# Designing a nanobody against an acyl-CoA thioesterase

The target, an acyl-CoA thioesterase from Actinomycetota: MTDVDLTDPGGYRHWVAETVRFSDTDMVGHVNNVAFAAYVETGRVAYGMALASEAFDAGTRLNVVLRRLELDFVAEAHYPARLRVGSRLLRLGRTSYTIGTGVFADDRCLATSVGVLVVVGPDGPMPIGGRAREVMTAALP

The starting nanobody (both chains are numbered sequentially): DVQLQASGGGSVQAGGSLRLSCVASQNISDMLFMGWYRQVPGSQRERVALILNGKLLYAGSVEGRFTISRDNAKNSIYLQMNNLKPEDSAVYYCRAMFGSDYWGQGTQVTVSS

Co-folded model of the target and the binder:
Amino acid sequence: MTDVDLTDPGGYRHWVAETVRFSDTDMVGHVNNVAFAAYVETGRVAYGMALASEAFDAGTRLNVVLRRLELDFVAEAHYPARLRVGSRLLRLGRTSYTIGTGVFADDRCLATSVGVLVVVGPDGPMPIGGRAREVMTAALP
Amino acid sequence: DVQLQASGGGSVQAGGSLRLSCVASQNISDMLFMGWYRQVPGSQRERVALILNGKLLYAGSVEGRFTISRDNAKNSIYLQMNNLKPEDSAVYYCRAMFGSDYWGQGTQVTVSS
């Protein structure tokens, strides 16, 4: 994790578009911090779904909960702006995994995030094994 | 919007070889994963081979016989299929993931005894 530079757009292979809304800005015209959490969520959820499409068979019910979210605010953003949100896998634990995210205007990094997610089954946290573990291990740096 | 064009299918006798190609309409170096899948009528689409983060994953039934590769300069991925068996007969589809999920139209592979 410490060797990964989340501010480098070259480190991401999964991207989604986001658009800054006027309502995302504060009285000084800057995008507020809460809006960045929403942009990060858009990228994180889409990335998780992309990996799940290979990790699990069709029809598999999967419950994943966000246990921890860290945000670093790197530069200001303003309305209007077009953003792109990159995501990558940073760590794979027994029942958990960690997604790194970067929010960019073109190549300029605005924010980064680290999110820890837990796979939850009927009896609580569930081990990541089999094909899912193979796919997610391949997604690691 | 990414367009994928698969080609290289055909008929071959058991033990033979074929090479499938899939050309993308844009740069493939940034994609999360690309791969090959196959389907016989009435069955679910089966995972064959995948390039994910530069790492290669194969279905057990084809490991040692099939090789997936890519050429970023040509925006293409390939599936080299050696020692083909009748059970390899299927429509082969290429897939690419880059925020969105893209599928090619497929190319028919028929292996006769």

Computation, not experiment, lies behind every structure and every effect on binding described here.

## The three CDR loops

The first variant, L52→F in CDR2, was predicted to diminish binding sharply relative to the starting design. L52 had rested against the target's helical residues A138 and A139, whereas the mutant could not be placed reliably on the target. Alanines let a partner approach a helix closely, so there may have been too little room for a rigid ring. The starting sequence remained the working design.

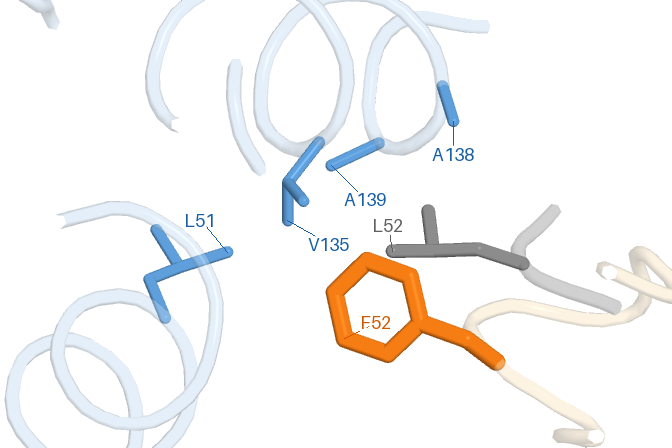
L52→F beside target residues L51, V135, A138 and A139, with the old side chain in gray, the new one in orange and the target's residues in blue. Each close-up shows one of several predicted models, with close polar atoms joined by dashes; a bond that most other predictions lack is treated as absent in the text.

With D30→K in CDR1, computed binding went up. Both side chains only grazed target R13. Elsewhere, binder R47 lost its salt bridge to target E54, and binder R47 and K55 lost hydrogen bonds to the target backbone at F56 and A138, respectively. These contacts did not explain the gain. K30 entered the working design.

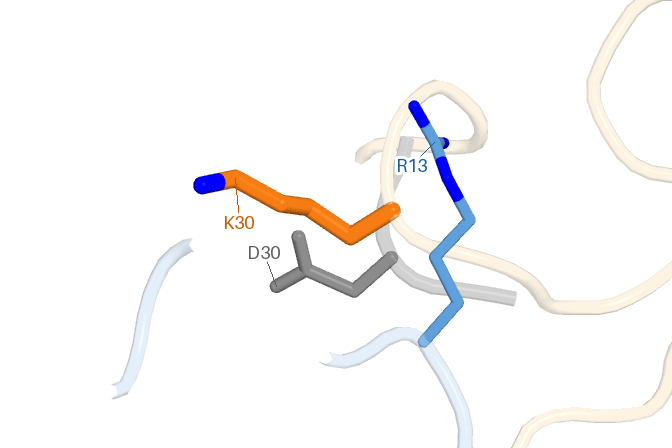
D30→K next to target R13.

F98→R in CDR3 was predicted to boost binding and was also kept. Arginine gave up the ring's packing against target W15 but preserved the hydrogen bond between the two backbones. Meanwhile, binder K30 gained a hydrogen bond to the backbone of target G10, the backbone of binder M31 gained one to target R13, and binder R47 recovered its salt bridge with target E54. A flexible side chain here may have let neighbouring CDR1 settle more closely.

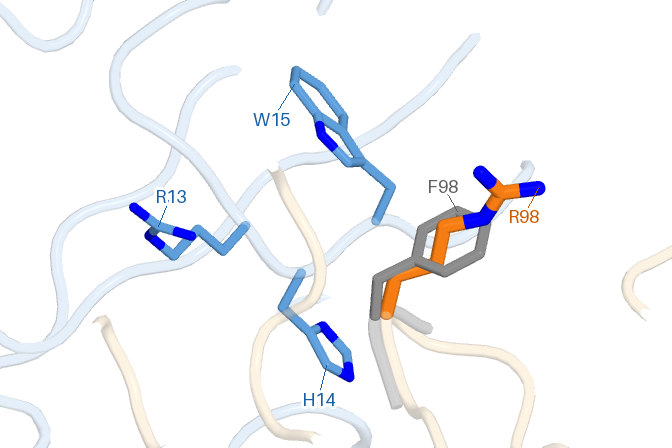
F98→R alongside target R13, H14 and W15.

Computed binding went down steeply with N53→E/G99→V, and the pair was discarded. In CDR2, N53 had hydrogen-bonded to target R13 and to the backbone of A139 and L140. Glutamate lay against R13 and A139 and bonded to target Y47 instead. In CDR3, valine made only marginal contact, as glycine had. Binder L32 and R98 gained contacts, but S29, K30 and M31 lost their hydrogen bonds to the target. Either mutation could have caused the fall.

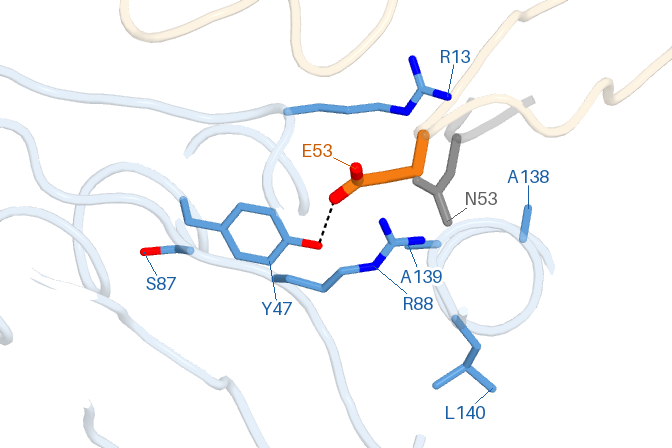
N53→E among target residues including R13, Y47, A139 and L140.

N53→I, made alone, was predicted to diminish binding greatly, and no dependable model of the complex emerged. Asparagine's amide can both donate and accept hydrogen bonds, which suits a position between an arginine and the target's backbone carbonyls. The isoleucine side chain can do neither, and charged glutamate can only accept, so loss of this bridge would fit both variants. The working design kept N53.

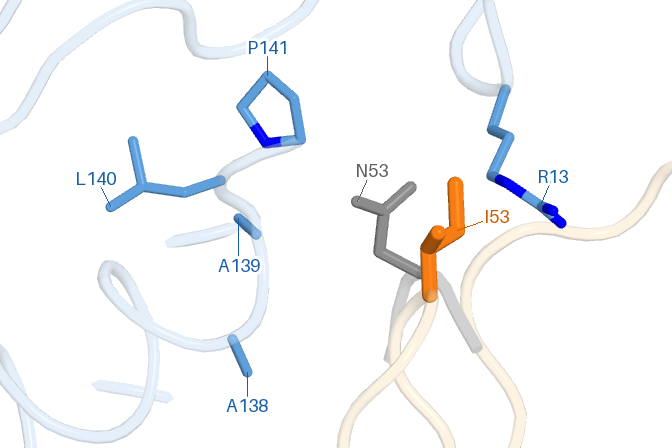
N53→I, overlaid on the earlier design's pose, near target R13 and A138 to P141.

For L57→T in CDR2, computed binding went far down, so leucine stayed. L57 had covered E134, V135 and A138 along one face of a target helix, and the variant's position on the target was uncertain. Threonine is shorter and more polar, and probably could not span that patch.

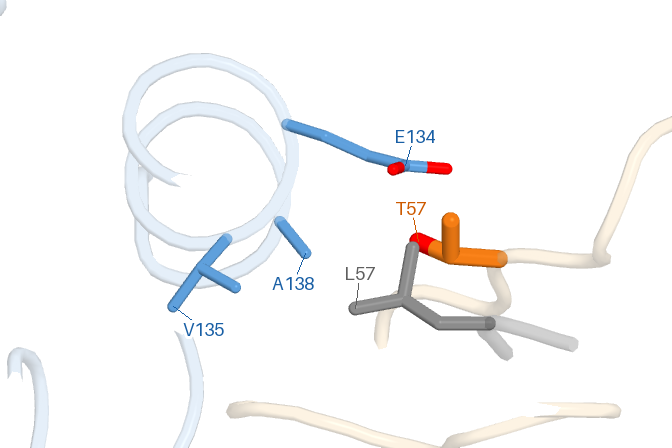
L57→T facing target E134, V135 and A138.

## CDR1 and the surroundings of target E54

S29→N left computed binding essentially unchanged and was not adopted. Before and after, this CDR1 residue hydrogen-bonded to target R13 through its backbone, a contact that needs no particular side chain.

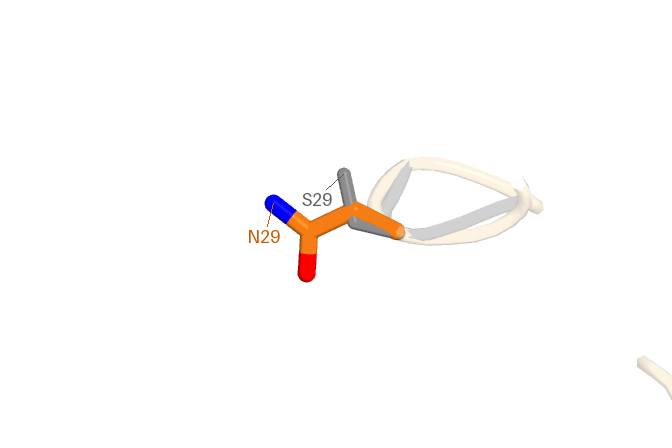
S29→N, with no target residue near enough to be drawn.

S29→Y likewise made little difference to predicted binding. The backbone bond to target R13 survived, although binder K30 and M31 lost their hydrogen bonds to target G10 and R13. That serine, asparagine and bulky tyrosine fared alike suggested that this side chain lay outside the interface. S29 was retained.

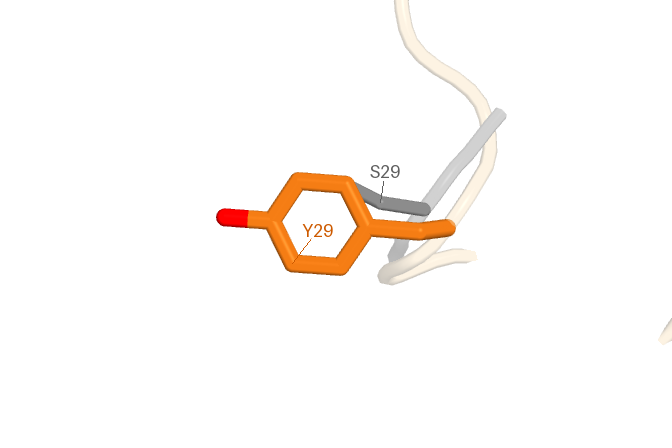
S29→Y, shown without target residues because none lies close by.

The double mutation M31→I/L50→F was predicted to diminish binding severely and was set aside. In the working design, the backbone of M31 bonded to target R13, while L50 in CDR2 leaned on target E54. The variant gave no trustworthy arrangement to compare. A ring might have crowded E54, or a β-branched residue might have distorted CDR1, but the two effects could not be separated.

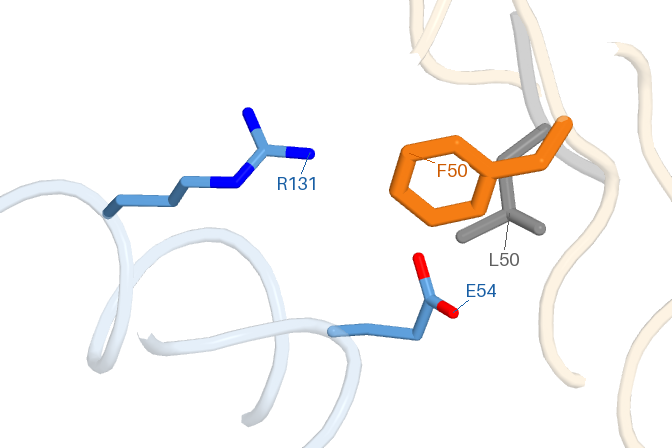
L50→F near target E54 and R131.

With L50→V, computed binding held steady. Valine lay against target E54 just as leucine had, so a smaller aliphatic side chain apparently sufficed. The working design continued with L50.

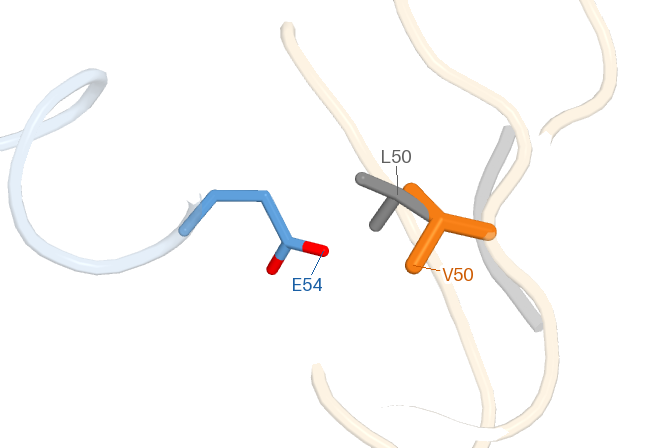
L50→V beside target E54.

R95→L in CDR3 sent computed binding sharply down. R95 had formed a salt bridge with target E54, and the mutant had no well-defined binding geometry. Because several nonpolar binder side chains surrounded E54, removing the arginine plausibly left a partly buried charge short of a partner. R95 stayed.

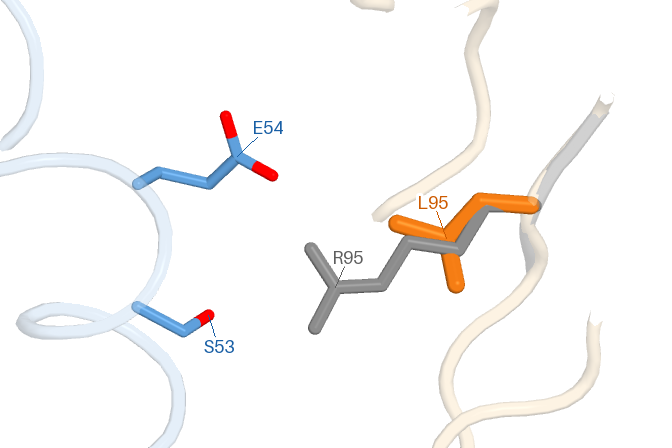
R95→L, superimposed on the earlier design's pose, with target S53 and E54.

The reversion K30→D had no appreciable effect on predicted binding, and K30 remained. Aspartate lost lysine's hydrogen bond to the backbone of target G10 and only brushed R13, while binder M31 lost its backbone bond to R13. Lysine had been favored when the binder still carried F98, so its advantage seemed to depend on the rest of the sequence.

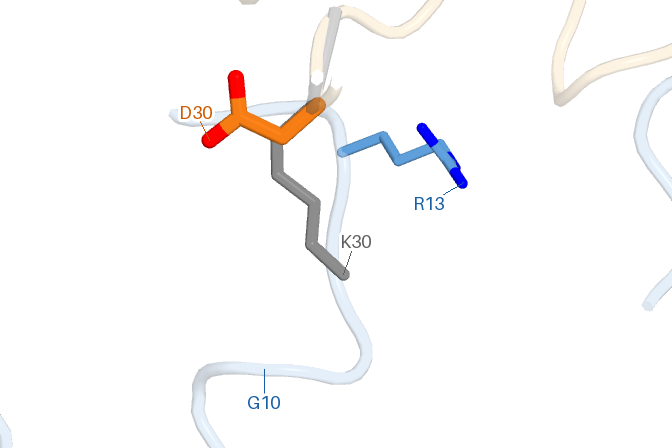
K30→D near target G10 and R13.

## Contacts near the two ends of the target chain

Computed binding stayed about level with K55→R/R98→K. In CDR2, arginine kept lysine's packing against target A138 and its hydrogen bonds to the backbone of A138 and L140, and added one to the C-terminal P141. K98 preserved the backbone pairing with target W15. Both charge-preserving mutations may have been neutral, or their effects may have cancelled. The pair was not carried forward.

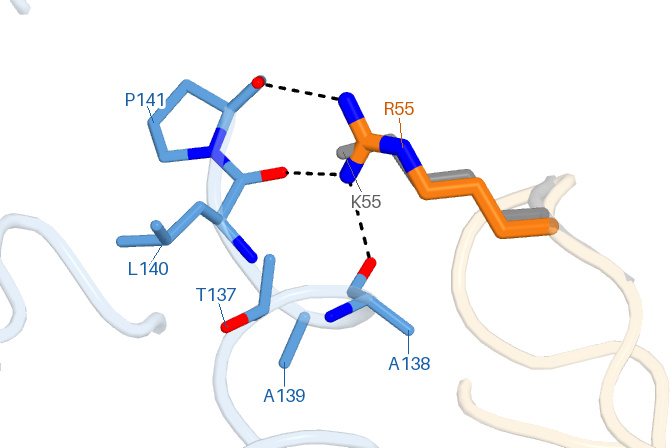
K55→R alongside target T137 to P141.

L32→I in CDR1 was predicted to diminish binding by a wide margin. L32 had paired its backbone with that of target R13 and nestled its side chain among R13, H14 and Y47. The mutant could not be positioned with any certainty. Isoleucine is the same size but branches nearer the backbone, so this site probably demanded shape as well as hydrophobicity. Leucine was kept.

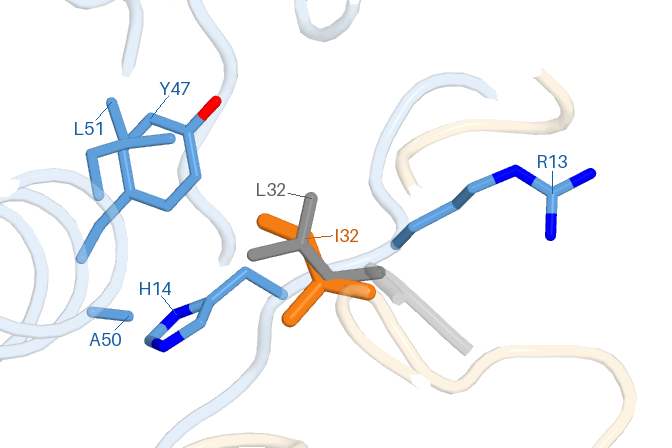
L32→I among target R13, H14, Y47, A50 and L51.

With M31→F/K55→R, computed binding went up, and both mutations joined the working design. F31 kept methionine's backbone hydrogen bond to target R13. R55 again reached target P141 in addition to lysine's contacts, while binder R47 lost its salt bridge to target E54. The broad guanidinium group may have suited the oxygens at the target's chain end, and phenylalanine may have steadied CDR1. Neither mutation was tested alone, so the credit belonged to the pair.

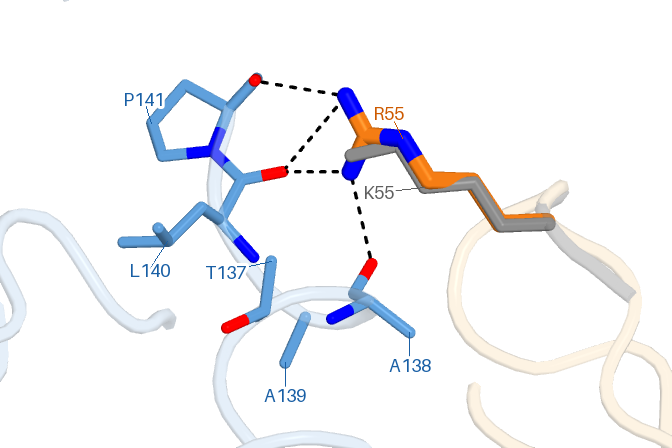
K55→R with target residues including A138, L140 and P141.

The reversion R98→F was predicted to diminish binding. The ring lay against target R13 and W15, but the backbone pairing with W15 disappeared, as did binder F31's bond to target R13 and binder F33's contact with target A50. New contacts from binder R47 to target R131 and from binder R95 to target S53 apparently did not compensate. Arginine, now preferred over phenylalanine in two backgrounds, stayed.

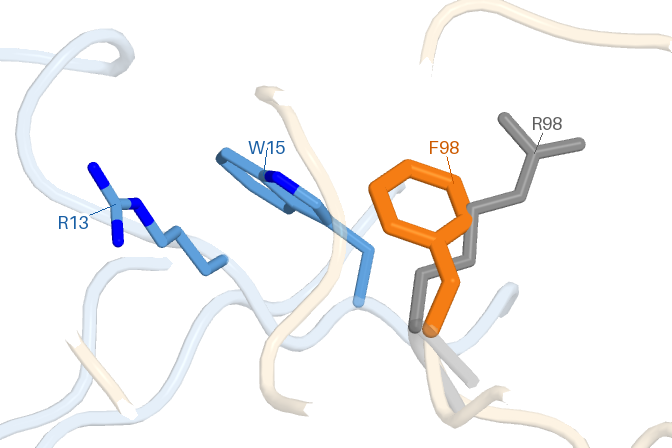
R98→F beside target R13 and W15.

For L32→I/F33→Y, computed binding went down heavily, and the working design was unchanged. L32 had occupied its niche by target R13, H14 and Y47, and F33 had rested on target A50 and E54. No reliable complex was obtained for the variant. Since L32→I alone had already caused a large fall, the result said little about tyrosine at position 33.

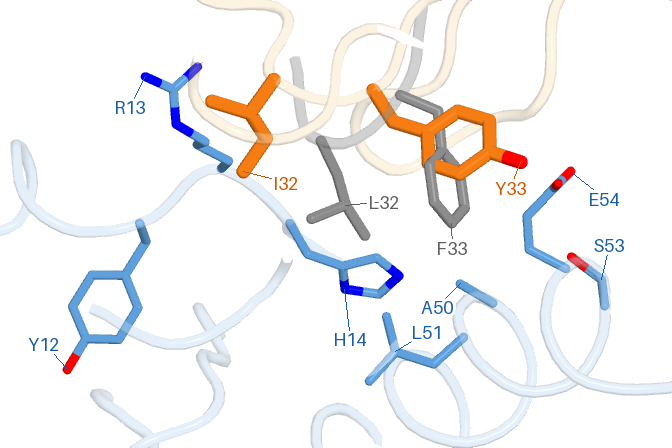
L32→I/F33→Y, laid over the earlier design's pose, with target residues including R13, H14, A50 and E54.

## The interface as a whole

The best design carried D30→K/M31→F/K55→R/F98→R. Its computed binding was far above that of the start, and its interface was modelled with confidence.

Its sequence: DVQLQASGGGSVQAGGSLRLSCVASQNISKFLFMGWYRQVPGSQRERVALILNGRLLYAGSVEGRFTISRDNAKNSIYLQMNNLKPEDSAVYYCRAMRGSDYWGQGTQVTVSS

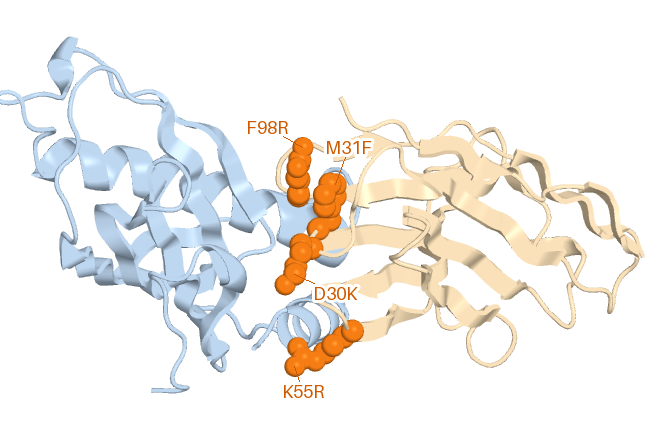
The whole final complex, with the target in pale blue, the binder in pale orange and the side chains that differ from the start as orange spheres.

The predictions favored a binder that engaged three parts of the target. Along target R13 to W15, the binder relied largely on backbone hydrogen bonds, from positions 29, 31, 32 and 98, with leucine at 32 fitting beside target Y47. Arginine was preferred to phenylalanine at 98. Position 29 tolerated varied side chains, and lysine at 30 helped only in one background.

Around target E54, the models favored a positive partner at binder position 95 and a modest aliphatic residue, leucine or valine, at 50. Binder F33, Y37 and M97 also lined this region, although their individual importance was untested.

On the target's C-terminal helix and tail, the preferred binder residues were leucines at 52 and 57 for packing and asparagine at 53 to link the target backbone with R13. Arginine at 55 was favored when paired with phenylalanine at 31.

The predictions argued against β-branching at binder position 32, an aromatic ring at 52, loss of the amide at 53, a short polar residue at 57, loss of the charge at 95, and the combination M31→I/L50→F.